# Interface edits in a minibinder against a Corynebacterium XRE family regulator

The starting design was a helical minibinder of 93 residues, modelled against an XRE family transcriptional regulator from Corynebacterium. The target sequence may represent a single domain of that protein.

Target: MTVNEKRGGDSVSYAVKVKREQMNELRRLTRKNETEMAKTIGVSRGTYRRAMEGENVSAAFIAGASLGFQVPFDSLFYTVETATKQAA

Starting design: MSEHLFKKFLRKSAKEIRRILKKDLPGLSEEEVDSKVSNAVKAFRKAGPKITANPVLQYFVREIAAAPPEERKVLKKAMVAVFGLYLEAQAAQ

The two are predicted to dock like this:
């Protein structure tokens, strides 16, 4: 998920992404295929695959993973800041 | 996050939880709704302005695990909404 804050000319965007290696390790440990991982999270297989390829994930994806796997946020996700091109 | 943004996060979270519960669980009494809202706000306030993502998510994980099955889908909706508000507050600082 990308969250944009509107504030003068100094906006900062945050995106949340999957730690691919950690999600793959969780998949191997739980003995699931990609379809089962997506079902556990509550997203389509396509949405799961795009997240694994580096696309930003939604709050629903993050909530679903937290509920389905019961692991801390930082074990599967990280945030990236994107600065606006204008602050100068 | 700043104290101002944190107070705003608490206020918006309370409002959103109440809205979702009243809309999607109309069988809850006013007292039950007030209690659920108060418990969430108390938990987040205890964490303080330095609250991170995991306390917000884990509060709802625990609430959903303890809830009757018929409430779980609605509590997940609240979890998603409140976590969205958390991310907005983080972006604003």

The binder's third and fourth helices lay against a largely nonpolar surface. From helix 3, Ala53, Leu57, Val61 and Ile64 covered target Ile62, Ser66, Leu67 and Phe73, while Asn54 rested on target Pro72 and hydrogen-bonded to the Phe73 backbone. From helix 4, Lys76, Met79, Val80 and Phe83 met target Ala59, Ala60, Ile62, Ala63, Leu67 and Phe73. Further along the binder, Leu87 reached target Val3 and Val16, and Ala91 touched target Tyr14.

All structures were predicted, and all changes in binding were computed from them rather than measured. In each round, a script edited the best design so far, called the current lead.

## 1. L57P, I64W and A91M

Together, L57P, I64W and A91M ranked far lower than the starting design and were discarded. The original residues had contacted target Ile62 and Phe73, Leu67, and Tyr14, respectively, but the variant could not be placed reliably. Proline may have distorted helix 3, or tryptophan crowded the interface, although no edit could be blamed individually.

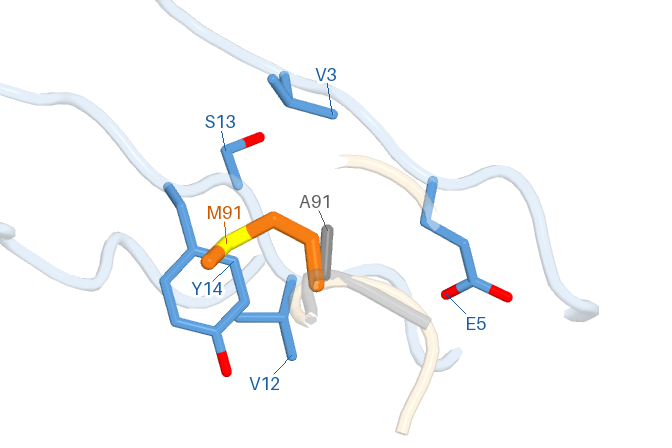
A91M laid onto the earlier pose near target Val3 and Tyr14, with the old side chain gray, the new one orange and target residues blue. Only one of the repeated predictions is pictured each time, with dashes for its possible hydrogen bonds; a bond that most other predictions lack is treated as absent in the text.

## 2. L57K and V61M

The pair L57K and V61M ranked far lower, leaving the starting design as the current lead. Binder Leu57 had lain against target Ile62 and Phe73, and Val61 against target Ser66 and Leu67. No dependable arrangement emerged after the edits. Burying a charged lysine among nonpolar groups was a plausible cause, though the longer methionine could also have interfered.

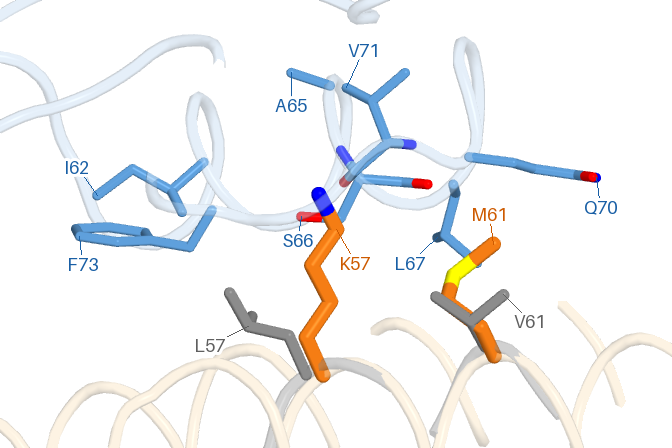
L57K and V61M laid onto the earlier pose beside target Ile62, Ser66, Leu67 and Phe73.

## 3. A91Y

A91Y ranked higher and was carried forward. Near the end of helix 4, alanine had touched only target Tyr14, whereas tyrosine also reached target Val3 and Thr79. In this background, the broad ring probably helped by covering surface beyond the reach of a methyl group.

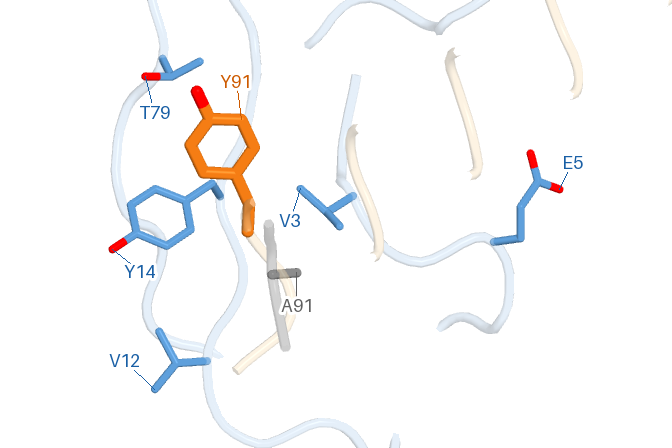
A91Y with target Val3, Tyr14 and Thr79.

## 4. F83M and L87V

With F83M and L87V, the design ranked far lower, and neither edit was kept. In helix 4 of the current lead, Phe83 met target Ala59, Ile62 and Phe73, while Leu87 now lay against target Met1. The variant had no trustworthy placement. Both replacements were nonpolar, suggesting a problem with their particular shapes or reach.

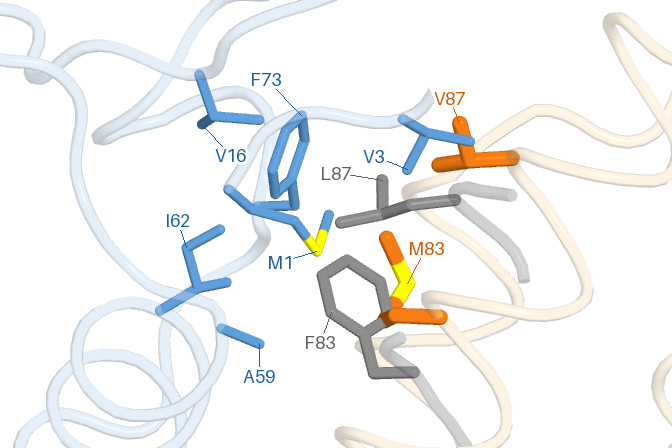
F83M and L87V with target Met1, Ala59, Ile62 and Phe73.

## 5. Q90K

The single edit Q90K ranked lower and was set aside. Neither glutamine nor lysine at this helix 4 position held a consistent contact with the target. Binder Tyr91 gained a hydrogen bond to target Thr79, so the contacts did not explain the decline.

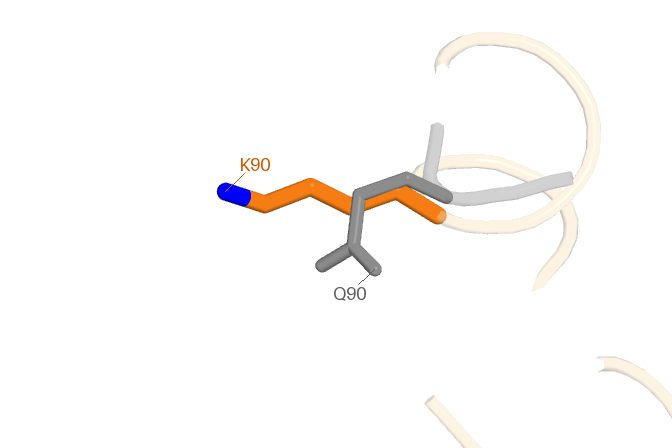
Q90K, with no target residue close enough to be drawn.

## 6. K50G, A53P and Q90K

Combining K50G, A53P and Q90K gave a design that ranked higher, and all three entered the current lead. Binder positions 50, in a loop, and 90 had no lasting target contact before or after, while Pro53 met target Phe73 as alanine had. Glycine and proline may have suited the turn into helix 3, since proline is often tolerated at the start of a helix. Because Q90K alone had ranked lower, the gain presumably required at least one of the other edits.

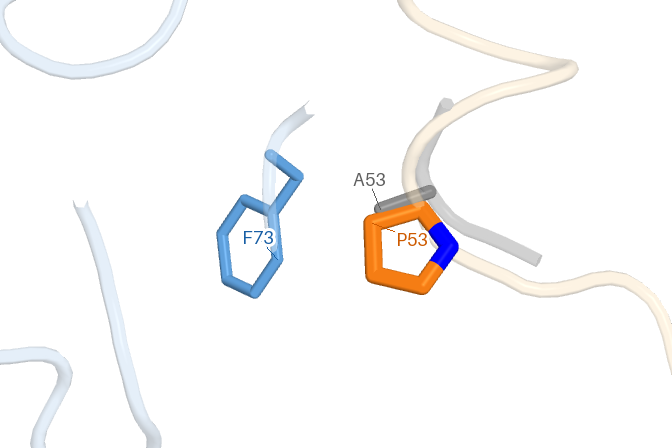
A53P beside target Phe73.

## 7. M79I and V80F

M79I with V80F ranked far lower and was dropped. In helix 4, Met79 had covered target Ala63 and Leu67, and Val80 had faced target Ala59 and Ala60. The edited binder found no convincing position. These small target alanines allow a helix to approach closely, so a bulky ring or a branched replacement for methionine may have fitted poorly.

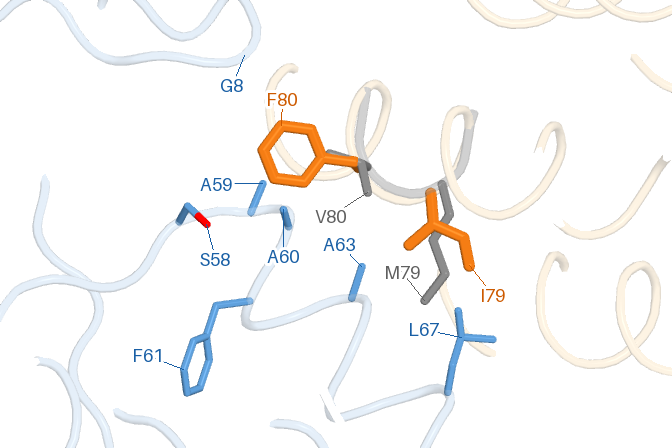
M79I and V80F laid onto the earlier pose near target Ala59, Ala60, Ala63 and Leu67.

## 8. A78V

A78V left the ranking essentially unchanged and was not adopted. Although it adjoined binder Met79 in helix 4, position 78 made no regular target contact as alanine or valine, which probably explained its tolerance of extra bulk.

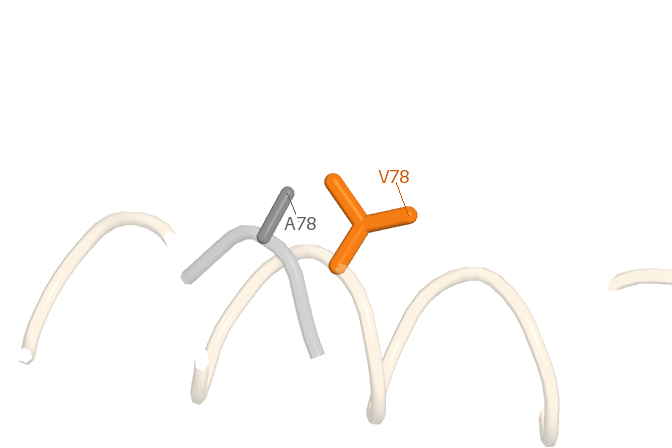
A78V, with no target residue near enough to show.

## 9. M79K

The M79K variant ranked far lower, so methionine stayed. Its contacts with target Ala63 and Leu67 gave way to a complex that could not be modelled with confidence. Lysine is similarly long and flexible, which pointed to its charge as the difficulty: this nonpolar patch would offer little compensation for removing it from water.

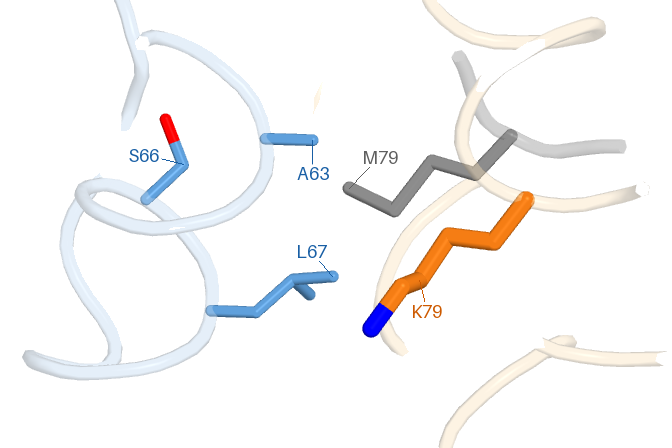
M79K with target Ala63, Ser66 and Leu67.

## 10. E88R and Q93R

Introduced together, E88R and Q93R ranked far lower and were rejected. Neither original residue had engaged the target consistently. Afterwards, Arg88 in helix 4 leaned on target Val3, and Arg93 at the binder's terminus grazed target Glu5. These added contacts did not account for the loss, although the shift towards positive charge may have mattered.

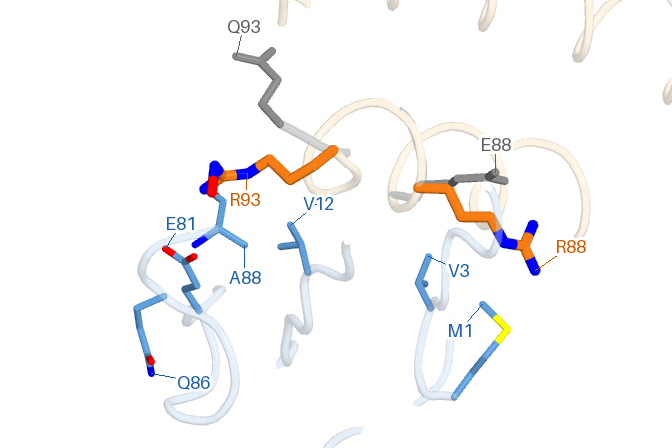
E88R and Q93R, with the old binder laid onto the new pose, near target Met1, Val3 and Glu81.

## 11. L87N and E88A

The design carrying L87N and E88A ranked far lower, and the current lead stood. Binder Leu87 had only brushed target Val16 and Ile62, and binder Glu88 had no regular partner, yet the variant lacked a reliable placement. Polar asparagine may have suited neither the nonpolar surroundings nor helix 4, but its effect was not isolated.

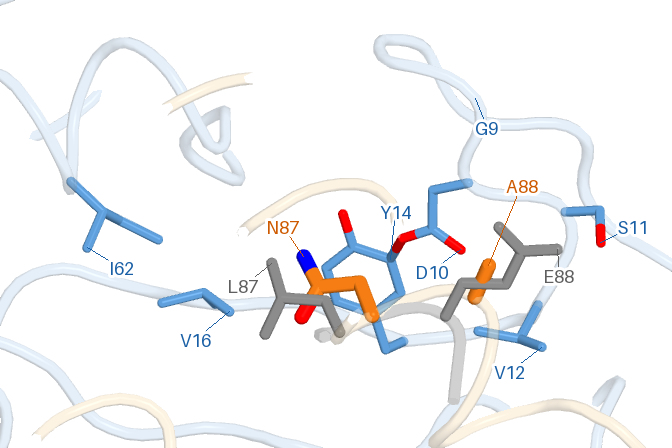
L87N and E88A laid onto the earlier pose near target Tyr14, Val16 and Ile62.

## 12. K36I

K36I ranked about level with the current lead and was not retained. This helix 2 position formed no persistent target contact with either side chain, consistent with its charge mattering little to the interface.

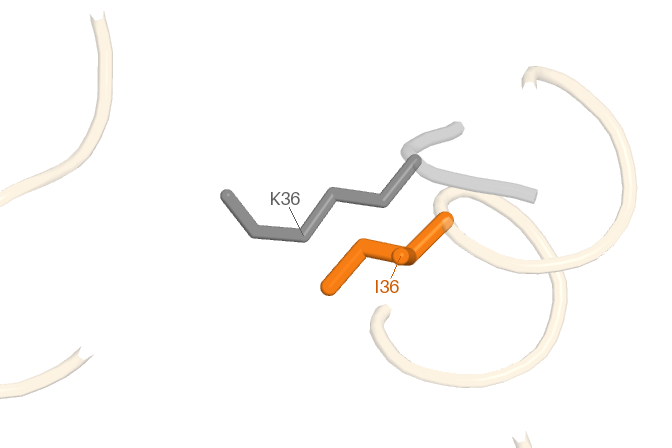
K36I, with no target residue within drawing distance.

## 13. N54L

On its own, N54L ranked far lower and was discarded. Early in helix 3, Asn54 had rested on target Pro72 and hydrogen-bonded to the backbone of target Phe73. With leucine, the binder's position became uncertain. Leucine is similar in size but lacks an amide, so loss of the hydrogen bond was a likely explanation.

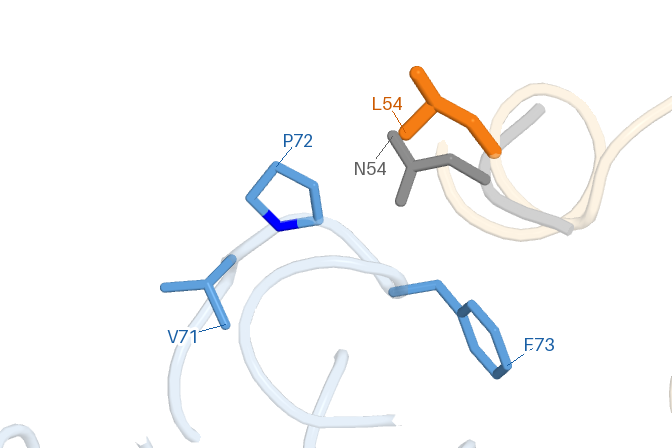
N54L laid onto the earlier pose beside target Val71, Pro72 and Phe73.

## 14. P55A and Y91A

P55A and Y91A together ranked higher, and both were kept. Position 55 in helix 3 had no stable target contact in either form. Binder Tyr91 had lain against target Tyr14 and Thr79, whereas Ala91 hydrogen-bonded through its backbone to target Ser13, and binder Lys90 now met target Tyr14.

The tyrosine favored in round 3 was therefore dispensable in this background, perhaps because lysine's long aliphatic stem took over part of its role. Removing proline from helix 3 could equally have contributed.

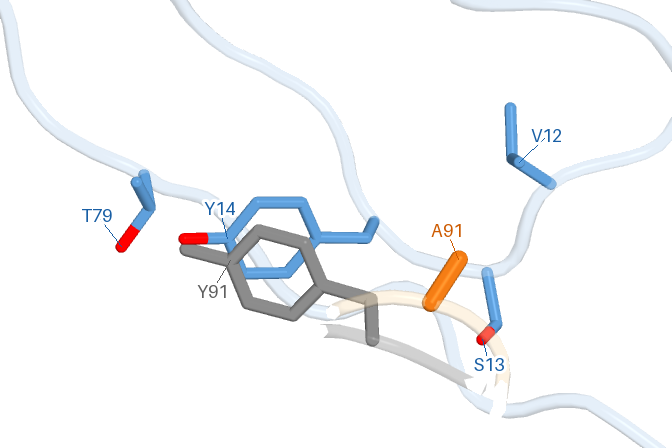
Y91A with target Ser13, Tyr14 and Thr79.

## 15. P53S, N54V and K90I

The combination of P53S, N54V and K90I ranked far lower and went no further. Binder Pro53 and Asn54 had held the target's Pro72–Phe73 segment, including the backbone hydrogen bond, and binder Lys90 had touched target Tyr14. No credible complex resulted. Valine's inability to replace the amide fitted round 13, although the other edits may have added to the loss.

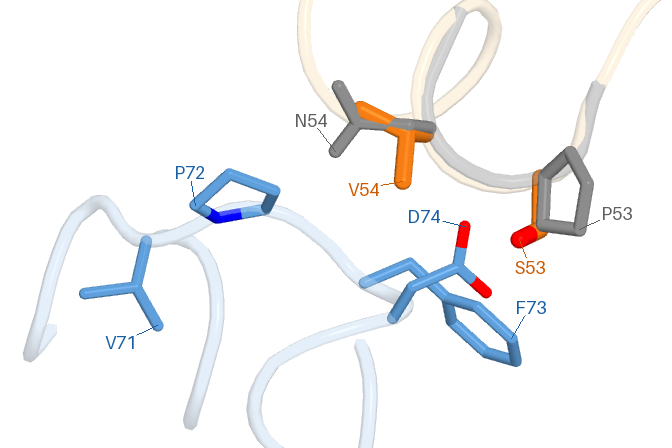
P53S and N54V laid onto the earlier pose near target Pro72, Phe73 and Asp74.

## 16. F83V and L87I

With F83V and L87I, the design ranked higher and became the current lead. Val83 kept phenylalanine's contacts with target Ala59 and Ile62 but lost target Phe73. Leu87 had most recently met target Tyr14, and Ile87 added target Val3. Elsewhere, binder Leu57 gained target Ser66.

An aromatic ring at position 83 was thus unnecessary here. The contrast with methionine and valine in round 4 suggested that the pair's exact shape mattered, although the surrounding sequence had also changed.

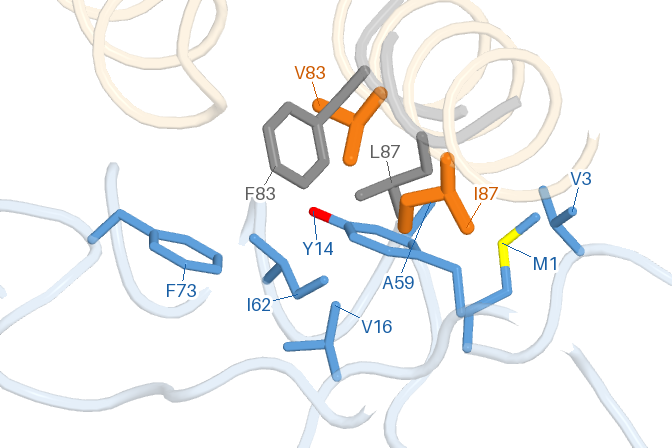
F83V and L87I with target Val3, Tyr14, Ala59, Ile62 and Phe73.

## 17. N54P

N54P ranked far lower, so asparagine remained. It had contacted target Pro72 and Phe73 and hydrogen-bonded to the latter's backbone, while the proline variant could not be positioned with any certainty. Like leucine and valine, proline lacks a hydrogen-bonding side chain, and it may also have strained the binder's backbone.

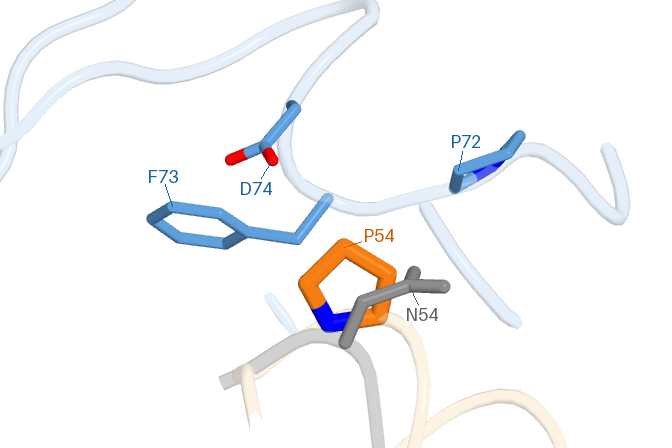
N54P with target Pro72, Phe73 and Asp74.

## The final design and the target's preferences

The best design came from round 16 and ranked far higher than the start, with a confidently predicted interface. It carried K50G, A53P, P55A, F83V, L87I and Q90K, position 91 having returned to alanine.

Final design: MSEHLFKKFLRKSAKEIRRILKKDLPGLSEEEVDSKVSNAVKAFRKAGPGITPNAVLQYFVREIAAAPPEERKVLKKAMVAVVGLYIEAKAAQ

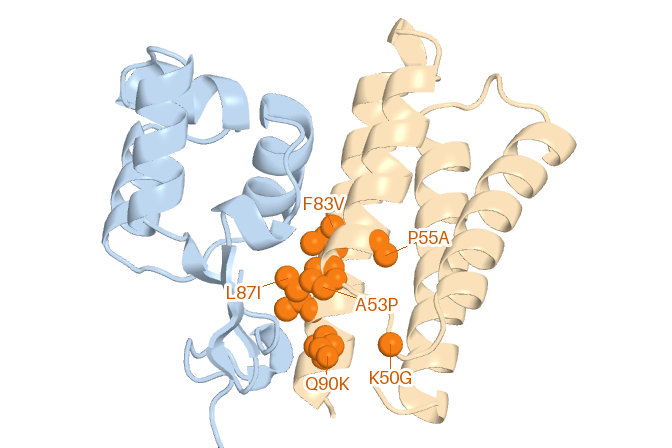
The whole final complex, with the target pale blue, the binder pale orange and side chains that differ from the start as orange spheres.

The predictions favored a nonpolar binder face over target Ala59, Ala60, Ile62, Ala63, Leu67 and Phe73. Pro53, Leu57, Val61 and Ile64 supplied it from helix 3, and Met79, Val80 and Val83 from helix 4. Beside this face, they favored asparagine at binder position 54, hydrogen-bonded to the target backbone. Single edits gave the clearest support for Asn54 and Met79.

Towards the end of helix 4, the preferred arrangement paired compact Val83 with nonpolar Ile87. Binder Ile87, Glu88, Lys90 and Ala91 together covered target Val3 and Tyr14, with a backbone hydrogen bond from Ala91 to target Ser13. Position 91 could carry tyrosine or alanine, depending on the background.

The predictions disfavored lysine at binder position 79 and nonpolar replacements for Asn54. On the weaker evidence of combined edits, they also argued against charge or proline at 57, large rings at 64 and 80, a polar residue at 87, and arginines at 88 and 93.